# Nanobody design against the probable quinol monooxygenase YgiN

The starting design is a nanobody that sits across strands and helices of its target, the probable quinol monooxygenase YgiN from Actinomycetes. All structures and binding effects described here are computed, not measured.

Target sequence: MDLHVVAELHARPGREDRLRTALEAMIEPSLAEPGCLDYRPYADPNDPARMVVVERWHGPDALEAHFATPHFRHIAEVLDLILAEPMTLYRLVPE

Starting binder: EVQLLESGGGEVQPGGSLRLSCAASGFPISENQMSWYRQAPGKQREWVSTIYFFGFLSYAESVKGRFTISRDNAKNTLYLQMSSLRAEDTAVYYCAKVLSEGPTLFKPPEYYWGQGTLVTVKP

Modelled complex:
Amino acid sequence: MDLHVVAELHARPGREDRLRTALEAMIEPSLAEPGCLDYRPYADPNDPARMVVVERWHGPDALEAHFATPHFRHIAEVLDLILAEPMTLYRLVPE
Amino acid sequence: EVQLLESGGGEVQPGGSLRLSCAASGFPISENQMSWYRQAPGKQREWVSTIYFFGFLSYAESVKGRFTISRDNAKNTLYLQMSSLRAEDTAVYYCAKVLSEGPTLFKPPEYYWGQGTLVTVKP
């Protein structure tokens, strides 16, 4: 069963471009993971400090593997410097 | 009904350690994003640490390497192990649950809050 995830991120003032760049850098390595089905960052057109990532994974094990990757461990460190508040992660339940 | 009850606060010397607990009821802690926040007198509430439903841990820079978030799913309890405590760690510590009704997209996330437990690090 596919796992659908939305991550919501909010940059500190002055860090908006860094957030966008960091999330753009995640696209290619995440899509290269065998368990990643989709990985799409979007920015709020009215607030550049707010971004979401819409994700799809082969299941919970695939997402768990994602968090163990070097690219995720790197962005987690970078986000500690960028985010105004912790990332919020939502699992979407299919109908 | 969701209920969060913090405990384990107290007075400690600099360099000391404390373990905070947050007993949760009304929902399974294992399936929810849980956080610790703190508020020093006269200051805004600040984020300390988060544990995600899938087990990933995140920490504020000011506490990284000194604090450890964990949970005991069987006891439905969240923990914060604090070590190498400093005067600036003095605050009321709050347990928080992210509302899990789905993405907000255009609004900040909302939280359920506990009543807090006071940690005082003596000068």
């Amino acid at each position: 069963m596919d796992l659908h995830v939305v991550a919501e991120l909010h940059a500190r003032p002055g860090r908006e471009d860094r957030l966008r760049t960091a999330l753009e850098a995640m696209i290619e390595p995440s899509l290269a993971e065998p368990g990643c089905l989709d990985y799409r960052p979007y920015a709020d057109p009215n607030d550049p400090a707010r971004m979401v990532v819409v994700e799809r994974w082969h299941g919970p094990d695939a997402l768990e593997a994602h968090f163990a990757t070097p690219h995720f461990r790197h962005i987690a460190e970078v986000l500690d410097l960028i985010l105004a508040e912790p990332m919020t992660l939502y699992r979407l339940v299919p109908e | 009904e969701v209920q969060l009850l913090e405990s384990g606060g107290g007075e400690v010397q600099p360099g000391g350690s404390l373990r905070l607990s947050c007993a949760a009821s009304g929902f399974p802690i294992s399936e929810n994003q849980m956080s610790w926040y703190r508020q020093a007198p006269g200051k805004q509430r600040e984020w300390v640490s988060t544990i995600y439903f899938f087990g990933f841990l995140s920490y504020a820079e000011s506490v990284k390497g000194r604090f450890t978030i964990s949970r005991d799913n069987a006891k439905n309890t969240l923990y914060l192990q604090m070590s190498s405590l400093r005067a600036e760690d003095t605050a009321v510590y709050y347990c928080a649950k992210v509302l899990s009704e789905g993405p907000t997209l255009f609004k900040p996330p909302e939280y359920y809050w506990g009543q807090g437990t006071l940690v005082t690090v003596k000068p």

Numbering is sequential along each chain, with no antibody scheme. The binder's Gln33 (CDR1) hydrogen-bonds to the target backbone at Met87 and Leu89, and its Tyr52 (CDR2) does so at Met87. Binder Phe53, Phe54 and Phe56 together cover target Leu89, Phe67 and Phe72, while CDR3 lies over target Val6, Glu8, Thr88, Tyr90 and Leu92. In the framework, Trp47 rests on target Pro86, and Lys64 forms a salt bridge with target Asp80, which is also near the binder's like-charged Glu61.

Each round mutates the parent sequence, meaning the best binder so far.

## Round 1

With glycine in place of Tyr52, the modelled interface deteriorates sharply. Tyrosine bonds to the target backbone and lies against target Met87 and Leu89, which a residue without a side chain cannot replicate. The variant cannot be placed reliably, so blaming those contacts is an inference.

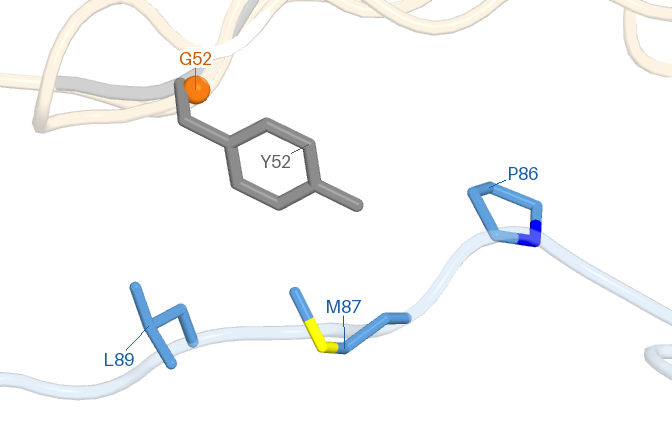
Glycine in place of Tyr52, overlaid on the parent's pose near target Pro86, Met87 and Leu89, with the old side chain gray, the new residue orange and the target blue. Only one of the repeated predictions is pictured each time, with dashes for its possible hydrogen bonds; some don't hold up in repeat predictions, and the text doesn't count them.

## Round 2

Phenylalanine in place of Gly102 is predicted to be tolerated, and the parent sequence stays. Glycine grazes target Tyr90, while the ring finds no lasting partner. Elsewhere, new contacts with target Leu63 and Val52 may offset a lost hydrogen bond to target Glu8.

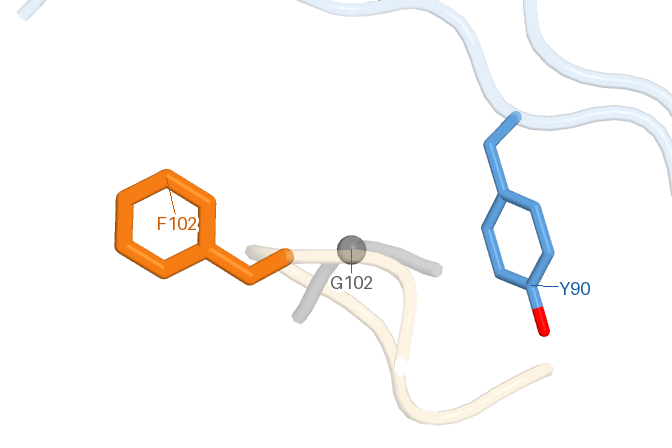
Phenylalanine in place of Gly102, with target Tyr90.

## Round 3

Valine in place of Phe54 and tyrosine in place of Phe56 bring a large predicted gain, and both enter the parent sequence. Position 54 keeps target Phe67 and trades Leu89 for the helix residues Pro60 and Leu63. Position 56 keeps target Phe72 and adds Phe67, while binder Phe53 reaches target Leu63. The smaller valine may let its neighboring rings settle onto this hydrophobic patch, but neither mutation is tested alone.

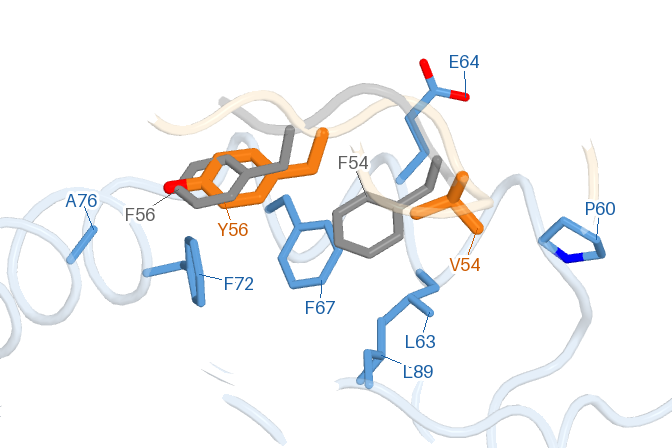
Valine in place of Phe54 and tyrosine in place of Phe56, with target Pro60, Leu63, Phe67, Phe72 and Leu89.

## Round 4

Alanine in place of Gly102 has a neutral predicted effect and is not kept. Both residues only brush target Tyr90, so the added methyl group seems to have little to rest against.

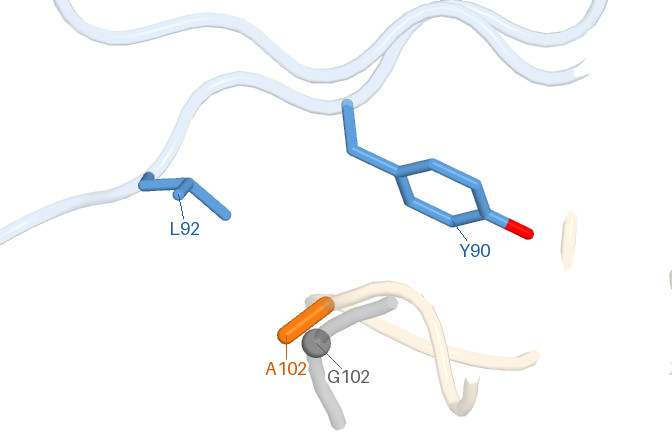
Alanine in place of Gly102, with target Tyr90 and Leu92.

## Round 5

Glycine in place of Phe106 is favored by the calculation and joins the parent sequence. The ring lies against target Asp44, a charged and probably poor partner, which glycine hardly contacts. Binder Pro103 and Pro109 gain target Val52 and Thr88 respectively, while some CDR3 contacts with target Arg50, Tyr90 and Leu92 disappear. A more flexible loop may fit the strands better.

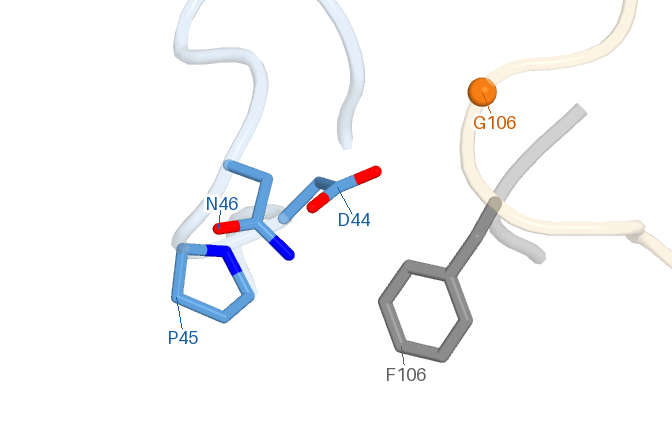
Glycine in place of Phe106, with target Asp44, Pro45 and Asn46.

## Round 6

Tryptophan in place of Gln33, together with histidine in place of Lys107, is predicted to be very damaging. Glutamine bonds to the target backbone at Met87 and Leu89, whereas lysine only skims target Glu8 and Arg50. Losing those bonds to a bulky ring is a plausible cause, but the variant has no dependable pose and the mutations are not separated.

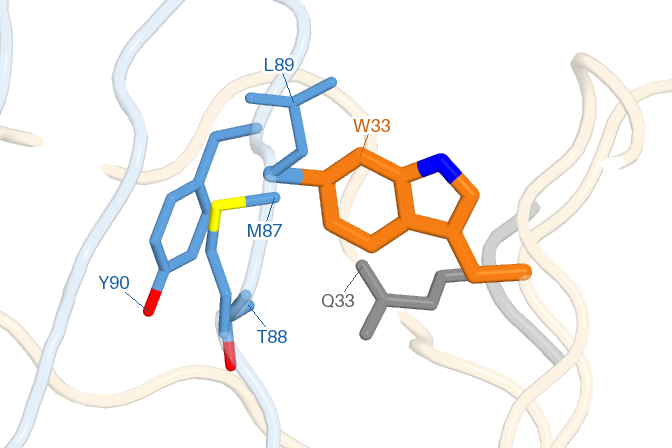
Tryptophan in place of Gln33, with target Met87, Thr88, Leu89 and Tyr90.

## Round 7

Isoleucine in place of Tyr56 gives a large predicted loss. It retains target Phe67 but misses Phe72, and binder Phe53 and Val54 between them lose target Leu3, Val5 and Pro60. Both phenylalanine and tyrosine reach Phe72 from here, suggesting that an aromatic ring is needed for that reach.

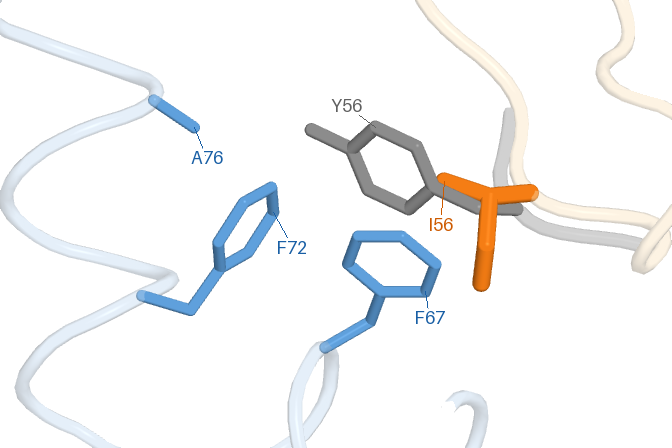
Isoleucine in place of Tyr56, with target Phe67, Phe72 and Ala76.

## Round 8

Valine in place of Tyr56 with tyrosine in place of Leu105 is strongly disfavored by the calculation. Position 56 again holds target Phe67 and loses Phe72. Position 105 exchanges a faint contact with target Asp44 for a bond from its backbone to target Glu8, and its neighbors add hydrogen bonds too. These apparently cannot repay the lost packing, which also involves target Val5 and Tyr90.

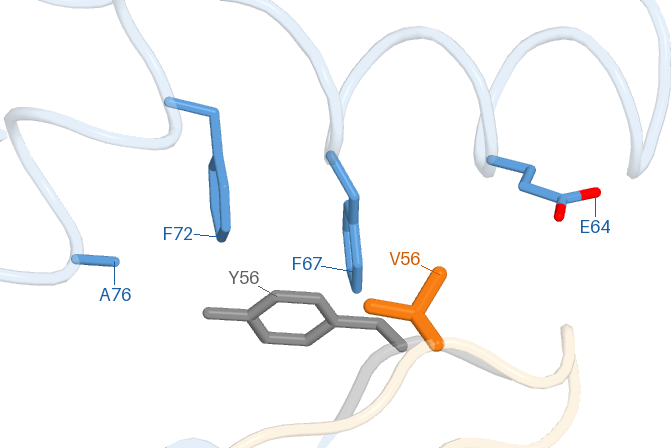
Valine in place of Tyr56, with target Glu64, Phe67, Phe72 and Ala76.

## Round 9

Threonine in place of Leu57 and isoleucine in place of Leu105 leave the modelled interface about as good, and neither is kept. Position 57 has no stable target contact before or after, and position 105 still just grazes target Asp44. Both appear peripheral.

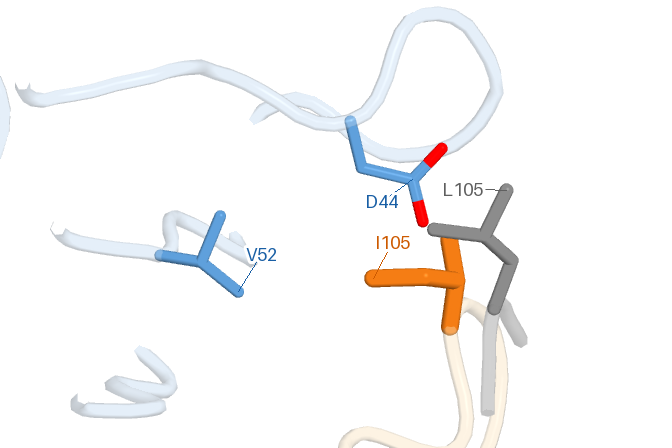
Isoleucine in place of Leu105, with target Asp44 and Val52.

## Round 10

Leucine in place of Thr104 is predicted to be tolerated, without displacing the parent sequence. Threonine's contact with target Glu8 is marginal in this parent, so there is probably little to lose. Leucine finds no regular partner, and binder Pro109 leaves target Thr88 at no evident cost.

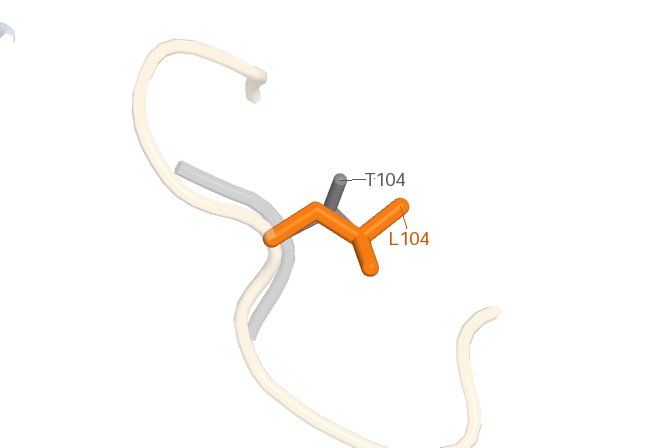
Leucine in place of Thr104, with no target residue near enough to draw.

## Round 11

For isoleucine in place of Pro103 and leucine in place of Pro109, the predicted effect is negative. Position 103 keeps target Val6 and Tyr90 but loses Val52. Position 109 loosens its hold on target Thr88, which binder Val98 also leaves. The rigid prolines may shape CDR3 to the strands, though their separate shares are unknown.

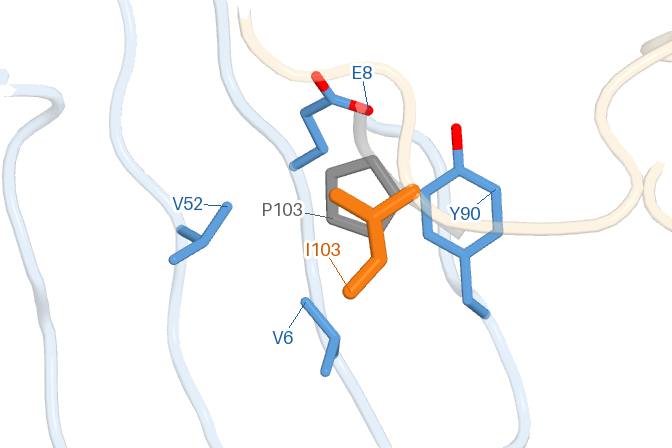
Isoleucine in place of Pro103, with target Val6, Glu8, Val52 and Tyr90.

## Round 12

With phenylalanine in place of Ser100, the modelled interface deteriorates greatly. Either residue lies against target Tyr90, but binder Pro103 now loses target Val6, Val52 and Tyr90. The large ring seems to push the loop off its hydrophobic seat.

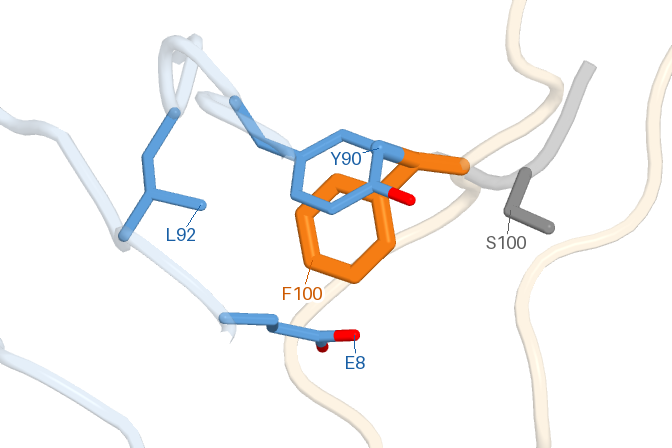
Phenylalanine in place of Ser100, with target Glu8, Tyr90 and Leu92.

## Round 13

Threonine in place of Tyr52 produces a predicted loss. It still touches target Leu89, but both the packing and the hydrogen bond at target Met87 vanish. Threonine has a hydroxyl too, yet is probably too short to deliver it there.

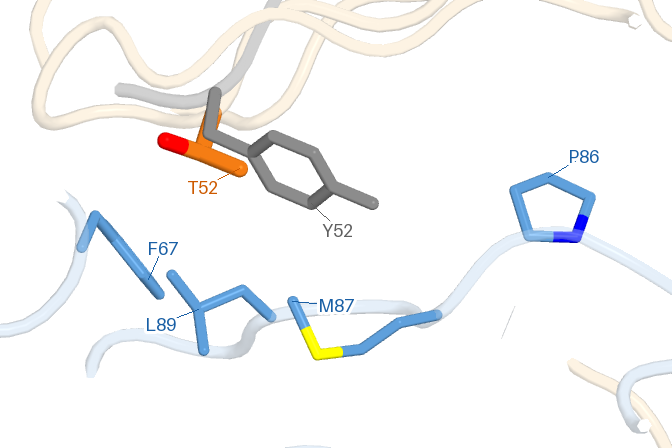
Threonine in place of Tyr52, with target Phe67, Pro86, Met87 and Leu89.

## Round 14

Glutamate in place of Tyr52 is predicted to be severely damaging. Like threonine, it keeps target Leu89 and loses Met87, and new hydrogen bonds from the CDR3 backbone do not rescue it. A carboxylate cannot donate a hydrogen bond and is costly to bury among hydrophobic residues, which may explain the larger penalty.

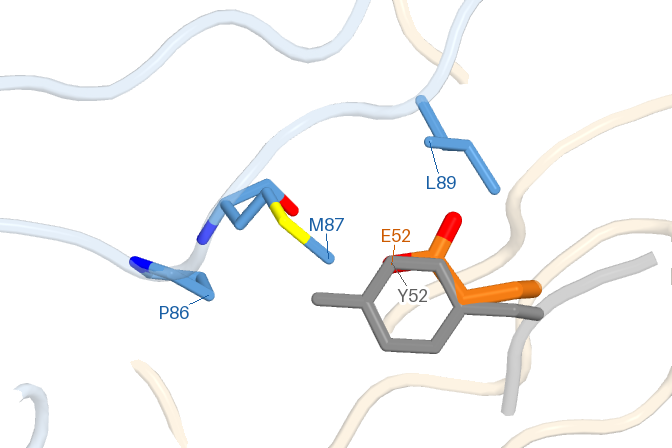
Glutamate in place of Tyr52, with target Pro86, Met87 and Leu89.

## Round 15

Alanine in place of Gly102 plus leucine in place of Thr104 yields no appreciable predicted gain or loss, so the parent sequence stands. Position 102 still brushes target Tyr90, and position 104 gives up its slight contact with target Glu8. The pair behaves much as each mutation does alone.

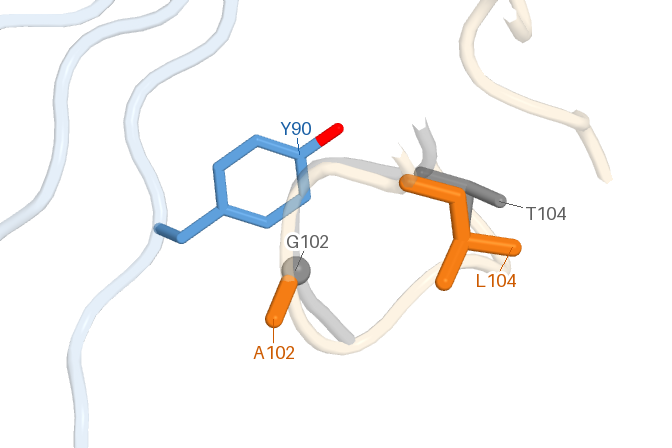
Alanine in place of Gly102 and leucine in place of Thr104, with target Tyr90.

## Round 16

Phenylalanine in place of Tyr52 with isoleucine in place of Gly102 is disfavored by the calculation. The ring still covers target Met87 and Leu89 but loses the backbone hydrogen bond. Isoleucine skims target Tyr90, as glycine does, and also Leu92. The missing hydroxyl is a likely cause, since position 102 tolerates other residues, but CDR3 packing also shifts and isoleucine may contribute.

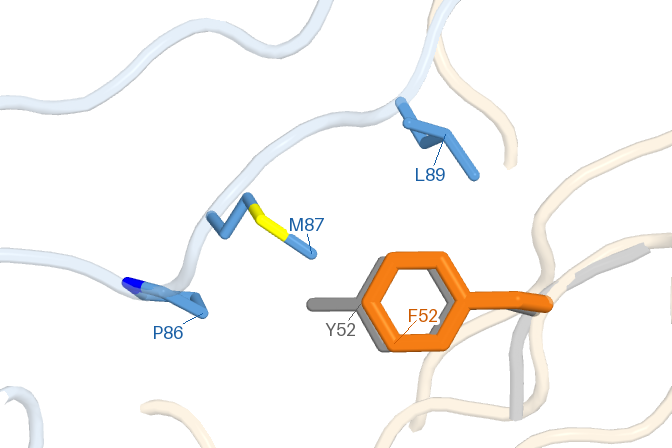
Phenylalanine in place of Tyr52, with target Pro86, Met87 and Leu89.

## Round 17

Tyrosine in place of Phe53 and aspartate in place of Pro103 have a negative predicted effect. Position 53 keeps target Arg91 but loses Leu3, Val5 and Leu89, while position 103 lets go of target Val6, Val52 and Tyr90. Both mutations bring polar groups to largely hydrophobic surfaces, so either could be responsible.

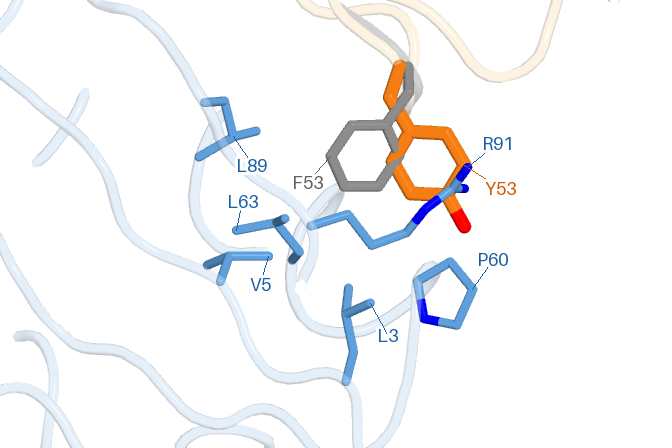
Tyrosine in place of Phe53, with target Leu3, Val5, Leu89 and Arg91.

## The best design and what the target wants

The best design carries valine in place of Phe54, tyrosine in place of Phe56 and glycine in place of Phe106. Its interface is modelled with confidence and represents a large predicted gain over the start.

Final binder: EVQLLESGGGEVQPGGSLRLSCAASGFPISENQMSWYRQAPGKQREWVSTIYFVGYLSYAESVKGRFTISRDNAKNTLYLQMSSLRAEDTAVYYCAKVLSEGPTLGKPPEYYWGQGTLVTVKP

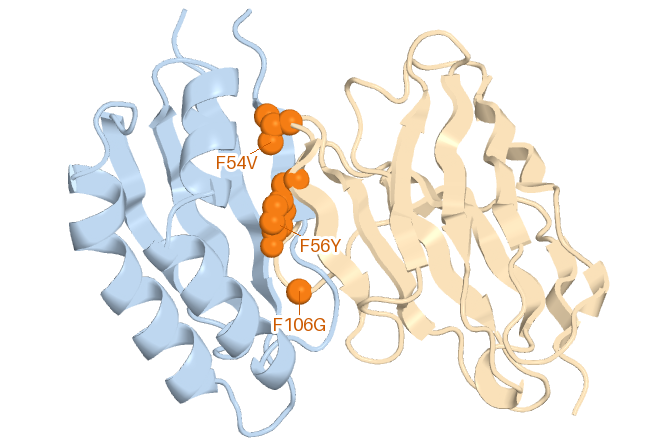
The final complex, with the target pale blue, the binder pale orange and the side chains that differ from the start as orange spheres.

The predictions favor a binder that hydrogen-bonds to the target backbone at Met87 and Leu89 and covers the hydrophobic surfaces nearby. Binder Gln33 and Tyr52 supply those bonds, with tyrosine offering both a ring and a hydroxyl. In CDR2, the favored arrangement has a nonpolar ring at 53 against target Leu3, Val5 and Leu89, a compact hydrophobic residue at 54 against target Pro60, Leu63 and Phe67, and an aromatic at 56 spanning target Phe67 and Phe72.

In CDR3, the calculation prefers a small residue at 100, glycine at 106 and the prolines at 103 and 109, although these prolines are changed only in combinations. Binder Trp47, Lys64 and Val98 also contact the target but are untested, while positions 57, 102, 104 and 105 accept some changes without benefit. The predictions argue against shortening or charging position 52, removing the ring at 56 and adding bulk at 100. More tentatively, they disfavor bulk at 33 and polar groups at 53 or 103.